# Mutations in an antibody Fv against resistin-like beta

The target was resistin-like beta: MGPSSCLLLILIPILQLMTPGSTQCSLDSVMDKKIKDVLGSLEFSSSPITKKLSCISVNSRGRLSSCPAGMTVTGCACGYGCGSWDVQLETTCHCQCSVVDWTTARCCHLA

The starting Fv, numbered sequentially along each chain: VH: QVQLQESGPGLVKPSQTLSLTCSFSGFSISTPLYTYGWIRQPSGKGLEWLAYIHYEDSTRYNPSLKSRLTISKDTSKNQVSLKITSVTAADTAVYFCARADHQFFAYWGQGTLVTVSS VL: DIQMTQSTSSLSASVGDRVTITCRASQRIDKHLAWYQQKPGKAVKLLIYYAFLLQSGVPSRFSGSGSGTDYTLTISSLQQEDFATYFCQQNLNSTATFGQGTKLEIK

Computed backbone of the complex, before any changes:
């Protein structure tokens, strides 16, 4: 029983205290509990799981059409055969052709 | 604070032209995406939409009154105006101006009474 | 033109009642509908737009629902200040038409 054996005896208990195994249940369990708690909070809020997508079409003359506050653009349509558009600030359809007579924003939210 | 104030003649004789002005404060009518409208209400009766003007100056009129109506705006004065030609007693009403947010009238003036009488 | 019909011209209710006001369009308007409140001597107030969206500053006891041609305004617990005339309005096709109004009176 040399000095190396005494070191191993001390090192083994230290390794047990410092190993992922001694904390593995607590760390993985804590993360699993946090994930389940977050998912449970989402479910108890009754909002995300039971909600349906509700949409309206907002038509405006010219090259811009904006969604009401609390709604998000999910698509755009442009008059005059314009197929080029982008979405500005997540709320506004912008039809990019040189001549456009109307713009329609498809606006949605979870309800 | 968006504020709207109607201004009008109070009394107009039959066959004359009624001119109304809506003055805006706390808001510029050159701001994109808004529409401005005129609505009237005869005493004890419902609301009747008269006209829209869009921030890009396109106009729409109530089809039953279209030939008699002219809506305009003057961005330098921050004003929206309505003219109604050939008035009769049936045009006696309270006249409201309003700003439409997404084409629904979110802000209304207090209204101005116009009486058509000889 | 799209005609808006409020079949009830007058409705009596008591404070605390749940009140429902209905509006029907002559064709589908796909939630292009607003509800307004009017009290004598006061400016008209927007309550609901796009059939179900609550205007800023409007109490949560007001709600709107419906689709297609049939729409409702609901006041979940009527308050003293809610006695007024209520109008629906459509704005599909860039024209506006109002219902005839429903006067809500103290029972």
């Amino acid at each position: 029983m040399g000095p190396s054996s005494c070191l191993l005896l001390i090192l083994i208990p230290i390794l047990q205290l410092m190993t992922p195994g001694s904390t593995q249940c607590s760390l993985d369990s804590v993360m699993d509990k946090k994930i389940k708690d977050v998912l449970g909070s989402l479910e108890f809020s009754s909002s995300p799981i039971t909600k349906k997508l509700s949409c309206i079409s907002v038509n405006s003359r010219g090259r811009l059409s904006s969604c009401p506050a609390g709604m998000t653009v999910t698509g755009c349509a442009c008059g005059y055969g314009c197929g080029s558009w982008d979405v500005q600030l997540e709320t506004t359809c912008h039809c990019q052709c040189s001549v456009v007579d109307w713009t329609t924003a498809r606006c949605c939210h979870l309800a | 604070q968006v504020q709207l104030q109607e201004s009008g003649p109070g009394l107009v004789k039959p066959s004359q032209t009624l001119s109304l002005t809506c003055s805006f404060s706390g808001f510029s009518i050159s701001t994109p995406l808004y529409t401005y409208g005129w609505i009237r209400q005869p005493s004890g009766k419902g609301l009747e939409w008269l006209a829209y003007i869009h921030y890009e100056d396109s106009t729409r009129y109530n089809p039953s009154l279209k030939s008699r109506l002219t809506i305009s705006k003057d961005t330098s004065k921050n004003q929206v105006s309505l003219k109604i030609t050939s008035v009769t007693a049936a045009d006696t009403a309270v006249y409201f101006c309003a700003r439409a947010d997404h084409q629904f009238f979110a802000y209304w003036g207090q209204g101005t009474l116009v009486t058509v009488s000889s | 033109d799209i005609q808006m019909t409020q079949s009830t011209s007058s409705l009596s209710a008591s404070v605390g009642d749940r009140v429902t006001i209905t509006c029907r369009a002559s064709q589908r308007i796909d939630k292009h509908l607003a509800w307004y409140q009017q009290k004598p001597g006061k400016a008209v107030k927007l309550l609901i737009y796009y059939a179900f969206l609550l205007q800023s500053g409007v109490p949560s006891r007001f709600s709107g629902s419906g689709s297609g041609t049939d729409y409702t305004l609901t006041i979940s617990s009527l308050q003293q200040e809610d006695f007024a005339t209520y109008f629906c309005q459509q704005n599909l096709n860039s024209t506006a038409t109002f219902g005839q109004g429903t006067k809500l009176e103290i029972k």

All structures and mutational effects were obtained by comparing computed models, not by measurement.

1. Heavy-chain Leu33→Arg and light-chain Tyr49→Phe were made in the starting Fv, the initial reference, where these residues lay against target Leu64 and Pro68, respectively. The pair was predicted to be neutral. Arg33 found no steady partner and Phe49 only grazed Pro68, but a new salt bridge between heavy-chain Glu56 and target Arg61 may have compensated. Neither mutation was kept.

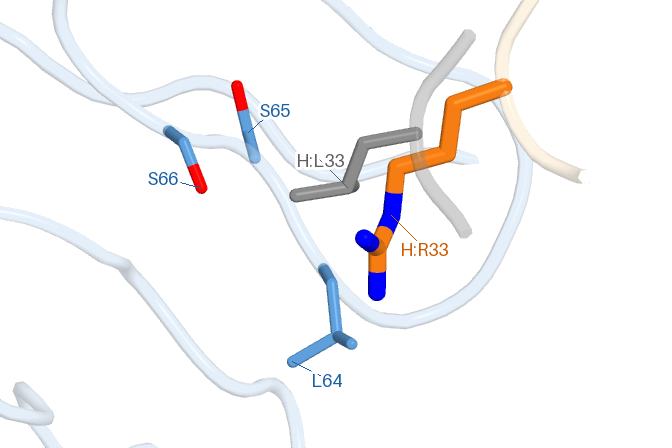
Heavy-chain Leu33→Arg, with the old side chain gray, the new one orange, and target Leu64, Ser65 and Ser66 blue. These views use one predicted model apiece and draw its polar contacts as dashes; the text counts only contacts that most of the models share.

2. Heavy-chain Leu33→Val shortened the CDR-H1 side chain that touched target Leu64. The variant scored below the reference and could not be placed reliably on the target. Valine may have been too short to preserve the hydrophobic contact while offering nothing in exchange.

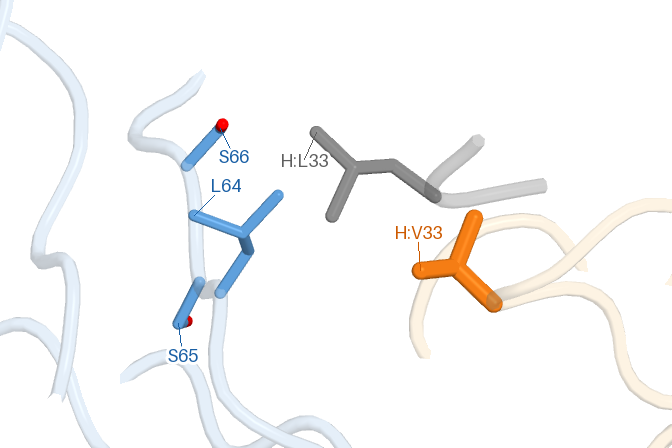
Heavy-chain Leu33→Val with target Leu64, Ser65 and Ser66.

3. Heavy-chain Tyr55→Arg was combined with light-chain Tyr50→Trp. Tyr55 had brushed target Leu64, while Tyr50 had covered target Ile56, Val58 and Pro68. The pair was predicted to be deleterious. No dependable model of the complex emerged to show which mutation was responsible.

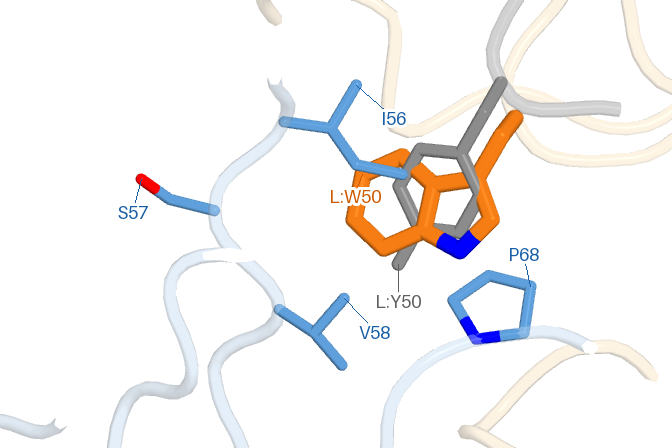
Light-chain Tyr50→Trp with target Ile56, Val58 and Pro68.

4. Heavy-chain His54→Val replaced a CDR-H2 residue that hydrogen-bonded to target Ser60 and touched target Arg61. The variant was predicted to bind better and became the reference. Val54 kept only the Arg61 contact, but heavy-chain Tyr52 now met Arg61 too, and heavy-chain Leu33 reached target Ser65 and Ser66. The smaller side chain probably let the heavy chain settle closer, outweighing some lost light-chain packing.

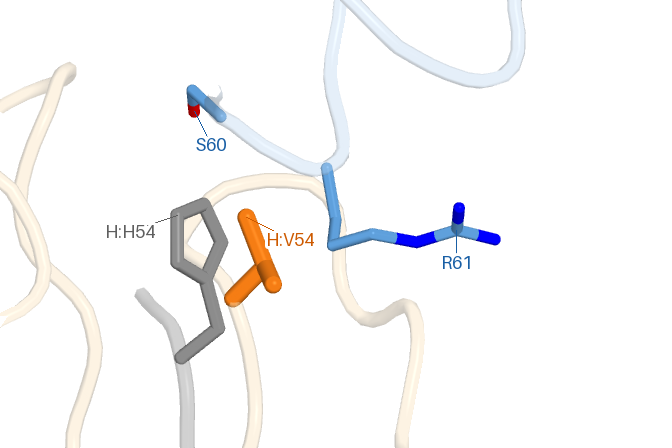
Heavy-chain His54→Val with target Ser60 and Arg61.

5. Heavy-chain Ser58→Phe enlarged a residue that now scarcely reached target Arg61. The variant scored level with the reference and was set aside. The ring spread over target Arg61, Gly62 and Asp101, and heavy-chain Gln103 gained a hydrogen bond to target Ser60. Why these additions brought no advantage was unclear.

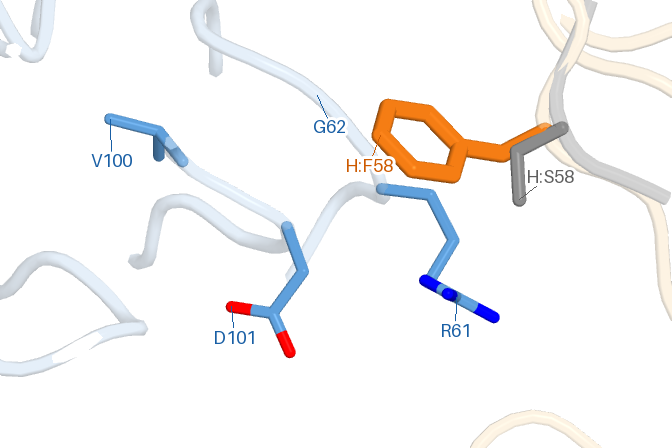
Heavy-chain Ser58→Phe with target Arg61, Gly62 and Asp101.

6. Heavy-chain Pro32→Met and light-chain Tyr49→Phe altered residues resting on target Leu64 and Pro68, respectively. Together they were predicted to destabilize the complex. Both contacts survived and Met32 also reached target Arg63, but heavy-chain Tyr52 left target Arg61. Losing proline's rigidity or tyrosine's hydroxyl could have contributed.

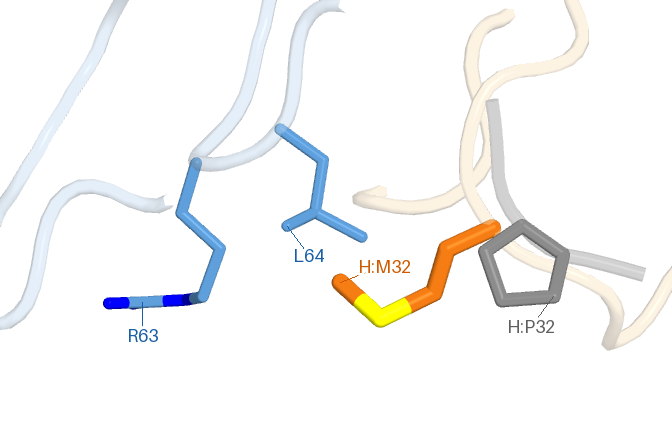
Heavy-chain Pro32→Met with target Arg63 and Leu64.

7. Heavy-chain Val54→Asp put a negative charge where valine had touched target Arg61. This variant scored far below the reference. Asp54 formed a salt bridge with Arg61, yet despite some gains elsewhere, heavy-chain Tyr52 lost Arg61 and heavy-chain Leu33 lost target Ser65 and Ser66. Stripping water from a carboxylate here may have cost more than the ion pair returned.

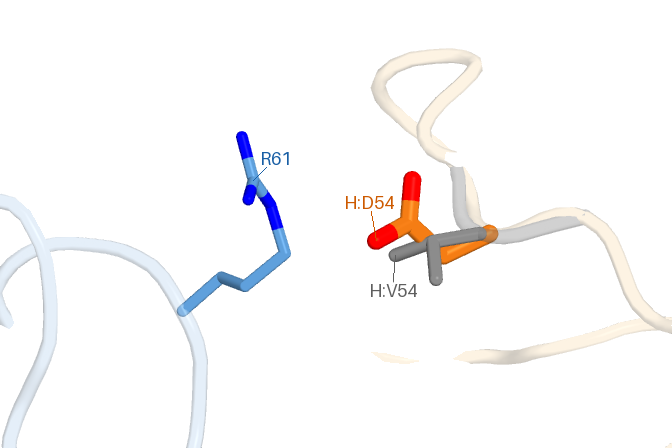
Heavy-chain Val54→Asp with target Arg61, the old binder superimposed on the new pose.

8. Heavy-chain Leu33→Tyr accompanied heavy-chain Arg60→Asp. Leu33 had lain along target Leu64, Ser65 and Ser66, and Arg60 had sat near the like-charged target Arg61. The variant was predicted to bind worse. Asp60 formed a salt bridge with Arg61, while Tyr33 kept Leu64 but exchanged the serines for target Thr92. The ring may have fitted poorly, although this variant did not separate the two effects.

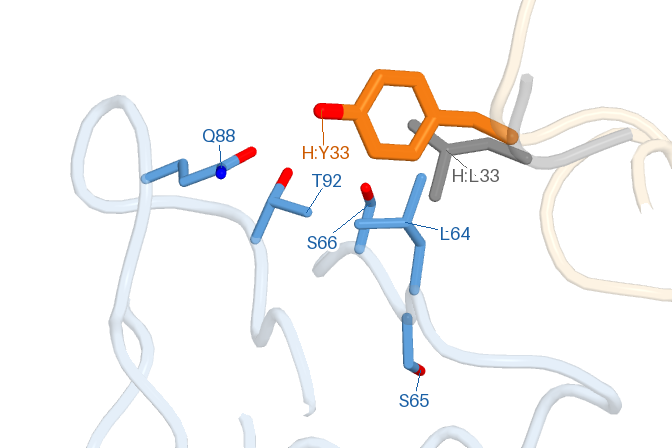
Heavy-chain Leu33→Tyr with target Leu64, Ser65, Ser66 and Thr92.

9. Heavy-chain Tyr52→Phe and Val54→Ile changed two residues in contact with target Arg61. The combination was predicted to be strongly deleterious, and its placement on the target was uncertain. The missing hydroxyl, the added bulk or both may have disturbed a close fit around the arginine.

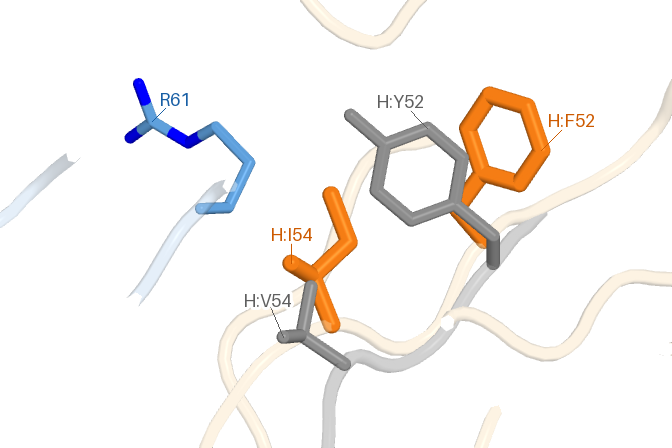
Heavy-chain Tyr52→Phe and Val54→Ile with target Arg61, superimposed on the reference pose.

10. Heavy-chain Leu33→Gly removed the side chain spanning target Leu64, Ser65 and Ser66. It was predicted to destabilize the complex greatly. No reliable pose was obtained, but lost packing and a more flexible CDR-H1 were plausible causes.

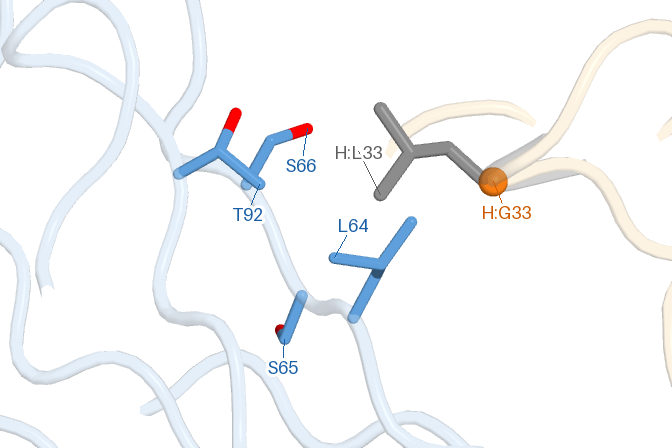
Heavy-chain Leu33→Gly with target Leu64, Ser65 and Ser66, superimposed on the reference pose.

11. Heavy-chain Ser58→Phe and light-chain Ser94→Phe replaced serines that each only skimmed target Arg61. The variant scored above the reference, and both mutations were carried forward. Phe58 again covered target Arg61, Gly62 and Asp101, while Phe94, in CDR-L3, met target Asn59, Ser60, Arg61 and Trp102. Because Phe58 alone had been neutral, the gain probably came from Phe94 filling underused space, alone or in concert with Phe58.

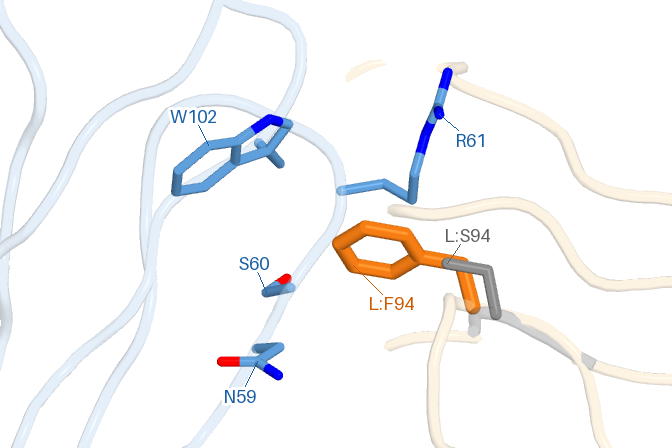
Light-chain Ser94→Phe with target Asn59, Ser60, Arg61 and Trp102.

12. Heavy-chain Phe58→Ile was paired with heavy-chain His102→Gly. Phe58 had touched target Arg61, Gly62 and Asp101; His102, in CDR-H3, had hydrogen-bonded to target Ser66 and lain along Ser66, Cys67 and Pro68. The predicted effect was deleterious. Ile58 retained only Arg61 and Gly102 made no lasting contact, so either loss could have mattered.

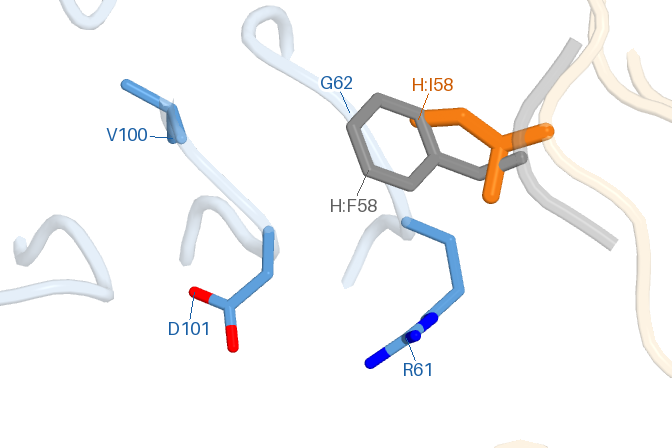
Heavy-chain Phe58→Ile with target Arg61, Gly62 and Asp101.

13. Heavy-chain Arg60→Tyr removed the positive charge near target Arg61. The variant scored below the reference. Tyr60 touched Arg61 and hydrogen-bonded to it, but heavy-chain Phe58 lost target Asp101, suggesting that the new ring disturbed its neighbor.

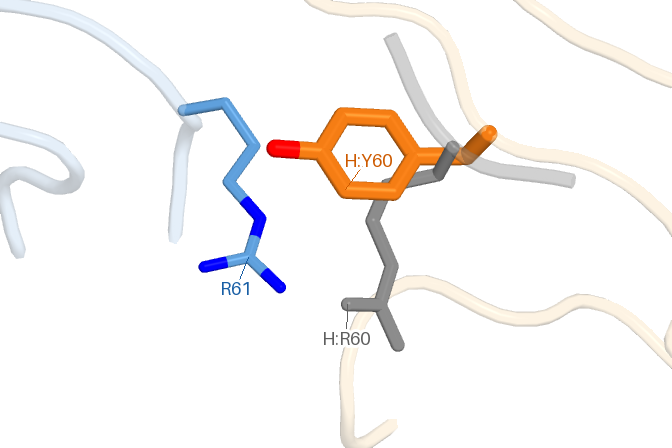
Heavy-chain Arg60→Tyr with target Arg61.

14. Heavy-chain Arg60→Asp, made alone, reversed that same charge near target Arg61. It was predicted to stabilize the complex and entered the reference. Asp60 formed a salt bridge with Arg61, probably turning repulsion into attraction with little bulk. This pointed to heavy-chain Tyr33 as the liability in variant 8, although the backgrounds differed.

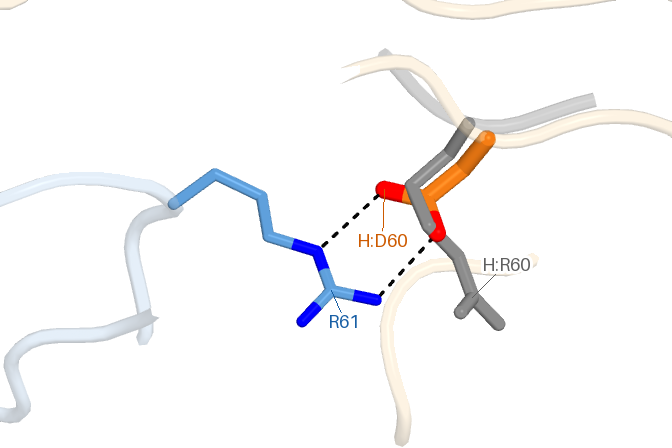
Heavy-chain Arg60→Asp with target Arg61.

15. Heavy-chain Leu33→Val was joined by light-chain Tyr50→Met. Leu33 had contacted target Leu64, Ser65 and Ser66, and Tyr50 had rested on target Ile56 and Val58. The Fv was predicted to bind worse. Val33 reached only Leu64 and Met50 only Ile56, so reduced packing at either site was a likely cause.

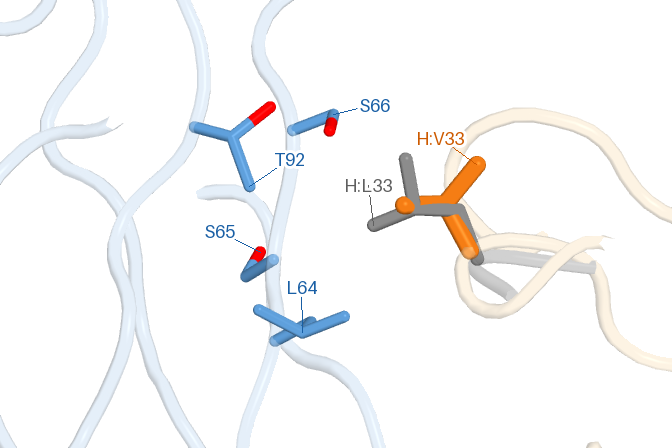
Heavy-chain Leu33→Val with target Leu64, Ser65, Ser66 and Thr92.

16. Heavy-chain Val54→Asn came with light-chain His32→Gln. Val54 had touched target Arg61, and His32 had hydrogen-bonded to the backbone of target Ser57. The pair was predicted to be beneficial, and both were kept. Gln32 preserved the Ser57 bond, while Asn54 and heavy-chain Tyr55 gained hydrogen bonds to the target backbone at Arg61 and Leu64, respectively. A compact amide may have supplied polarity without aspartate's charge, but neither mutation was tested alone.

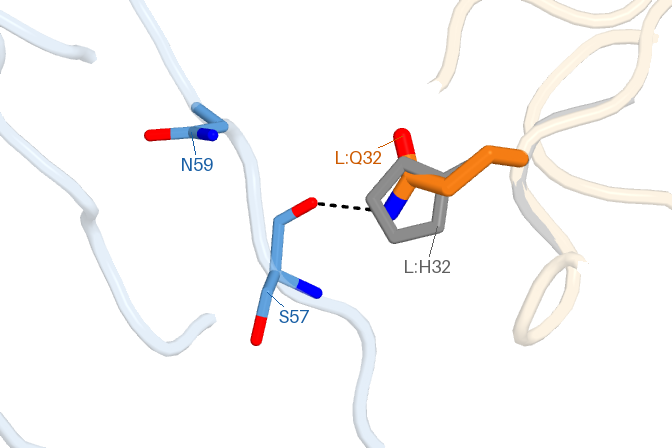
Light-chain His32→Gln with target Ser57 and Asn59.

17. Heavy-chain Phe58→Tyr added a hydroxyl to the ring lying over target Arg61, Gly62 and Asp101. The mutation was predicted to be neutral and was not retained. Tyr58 kept those contacts and hydrogen-bonded to the backbone of target Val100, perhaps merely replacing a bond to water.

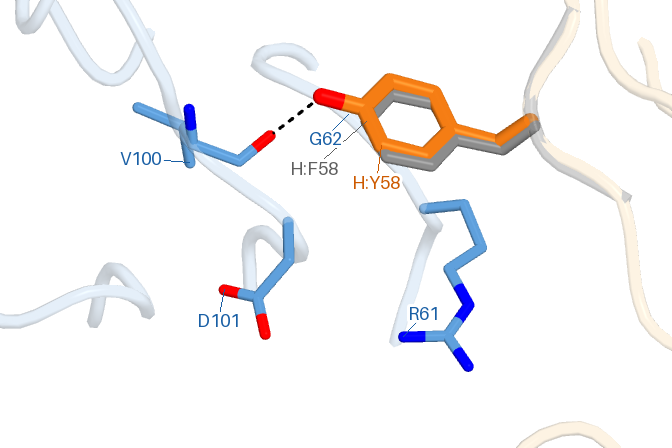
Heavy-chain Phe58→Tyr with target Arg61, Gly62, Val100 and Asp101.

18. Heavy-chain Tyr55→His and Phe58→Trp changed two CDR-H2 rings. Tyr55 had touched target Leu64 and bonded to its backbone, while Phe58 had covered target Arg61, Gly62 and Asp101. The variant scored about the same as the reference, which stayed unchanged. Trp58 met the same partners, whereas His55 hardly reached Leu64. Either both changes mattered little or their effects canceled.

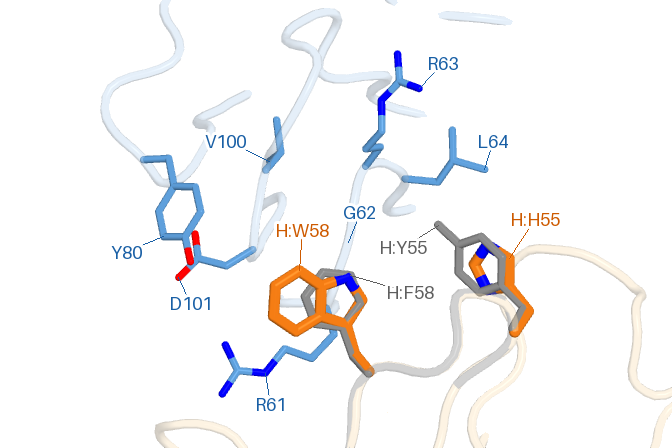
Heavy-chain Tyr55→His and Phe58→Trp with target Arg61, Gly62, Leu64 and Asp101.

The best design was variant 16, which scored far above the starting Fv. It carried heavy-chain His54→Asn, Ser58→Phe and Arg60→Asp, with light-chain His32→Gln and Ser94→Phe.

Its sequence: VH: QVQLQESGPGLVKPSQTLSLTCSFSGFSISTPLYTYGWIRQPSGKGLEWLAYINYEDFTDYNPSLKSRLTISKDTSKNQVSLKITSVTAADTAVYFCARADHQFFAYWGQGTLVTVSS VL: DIQMTQSTSSLSASVGDRVTITCRASQRIDKQLAWYQQKPGKAVKLLIYYAFLLQSGVPSRFSGSGSGTDYTLTISSLQQEDFATYFCQQNLNFTATFGQGTKLEIK

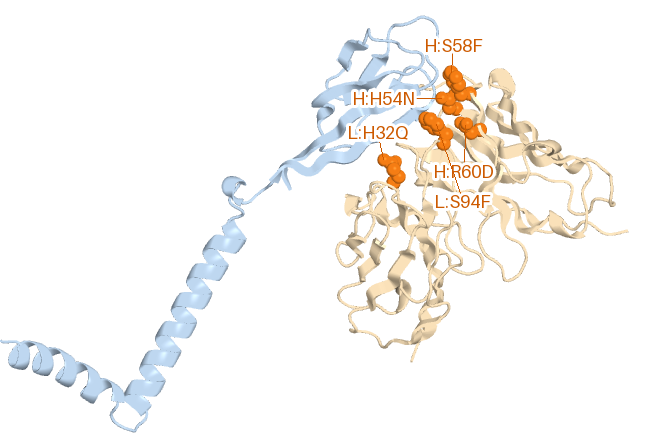
The whole final complex, with the target pale blue, the Fv pale orange and side chains differing from the start as orange spheres.

Overall, the predictions favored surrounding target Arg61 with an aspartate at heavy-chain 60, a phenylalanine at light-chain 94 and a compact, uncharged residue at heavy-chain 54. Heavy-chain 58 accepted phenylalanine, tyrosine or tryptophan, although phenylalanine alone brought no gain.

Elsewhere they favored keeping heavy-chain Leu33 along target Leu64 to Ser66. Paired mutations gave less direct support for heavy-chain His102 against target Ser66 to Pro68 and light-chain Tyr50 over target Ile56 and Val58. Histidine and glutamine at light-chain 32 both bonded to the target Ser57 backbone.

On the heavy chain, the predictions disfavored valine or glycine at 33, aspartate at 54, tyrosine at 60 and the Phe52 and Ile54 pair. The placement of charge mattered: aspartate formed a modeled salt bridge with target Arg61 from either heavy-chain 54 or 60, but was favored only at 60.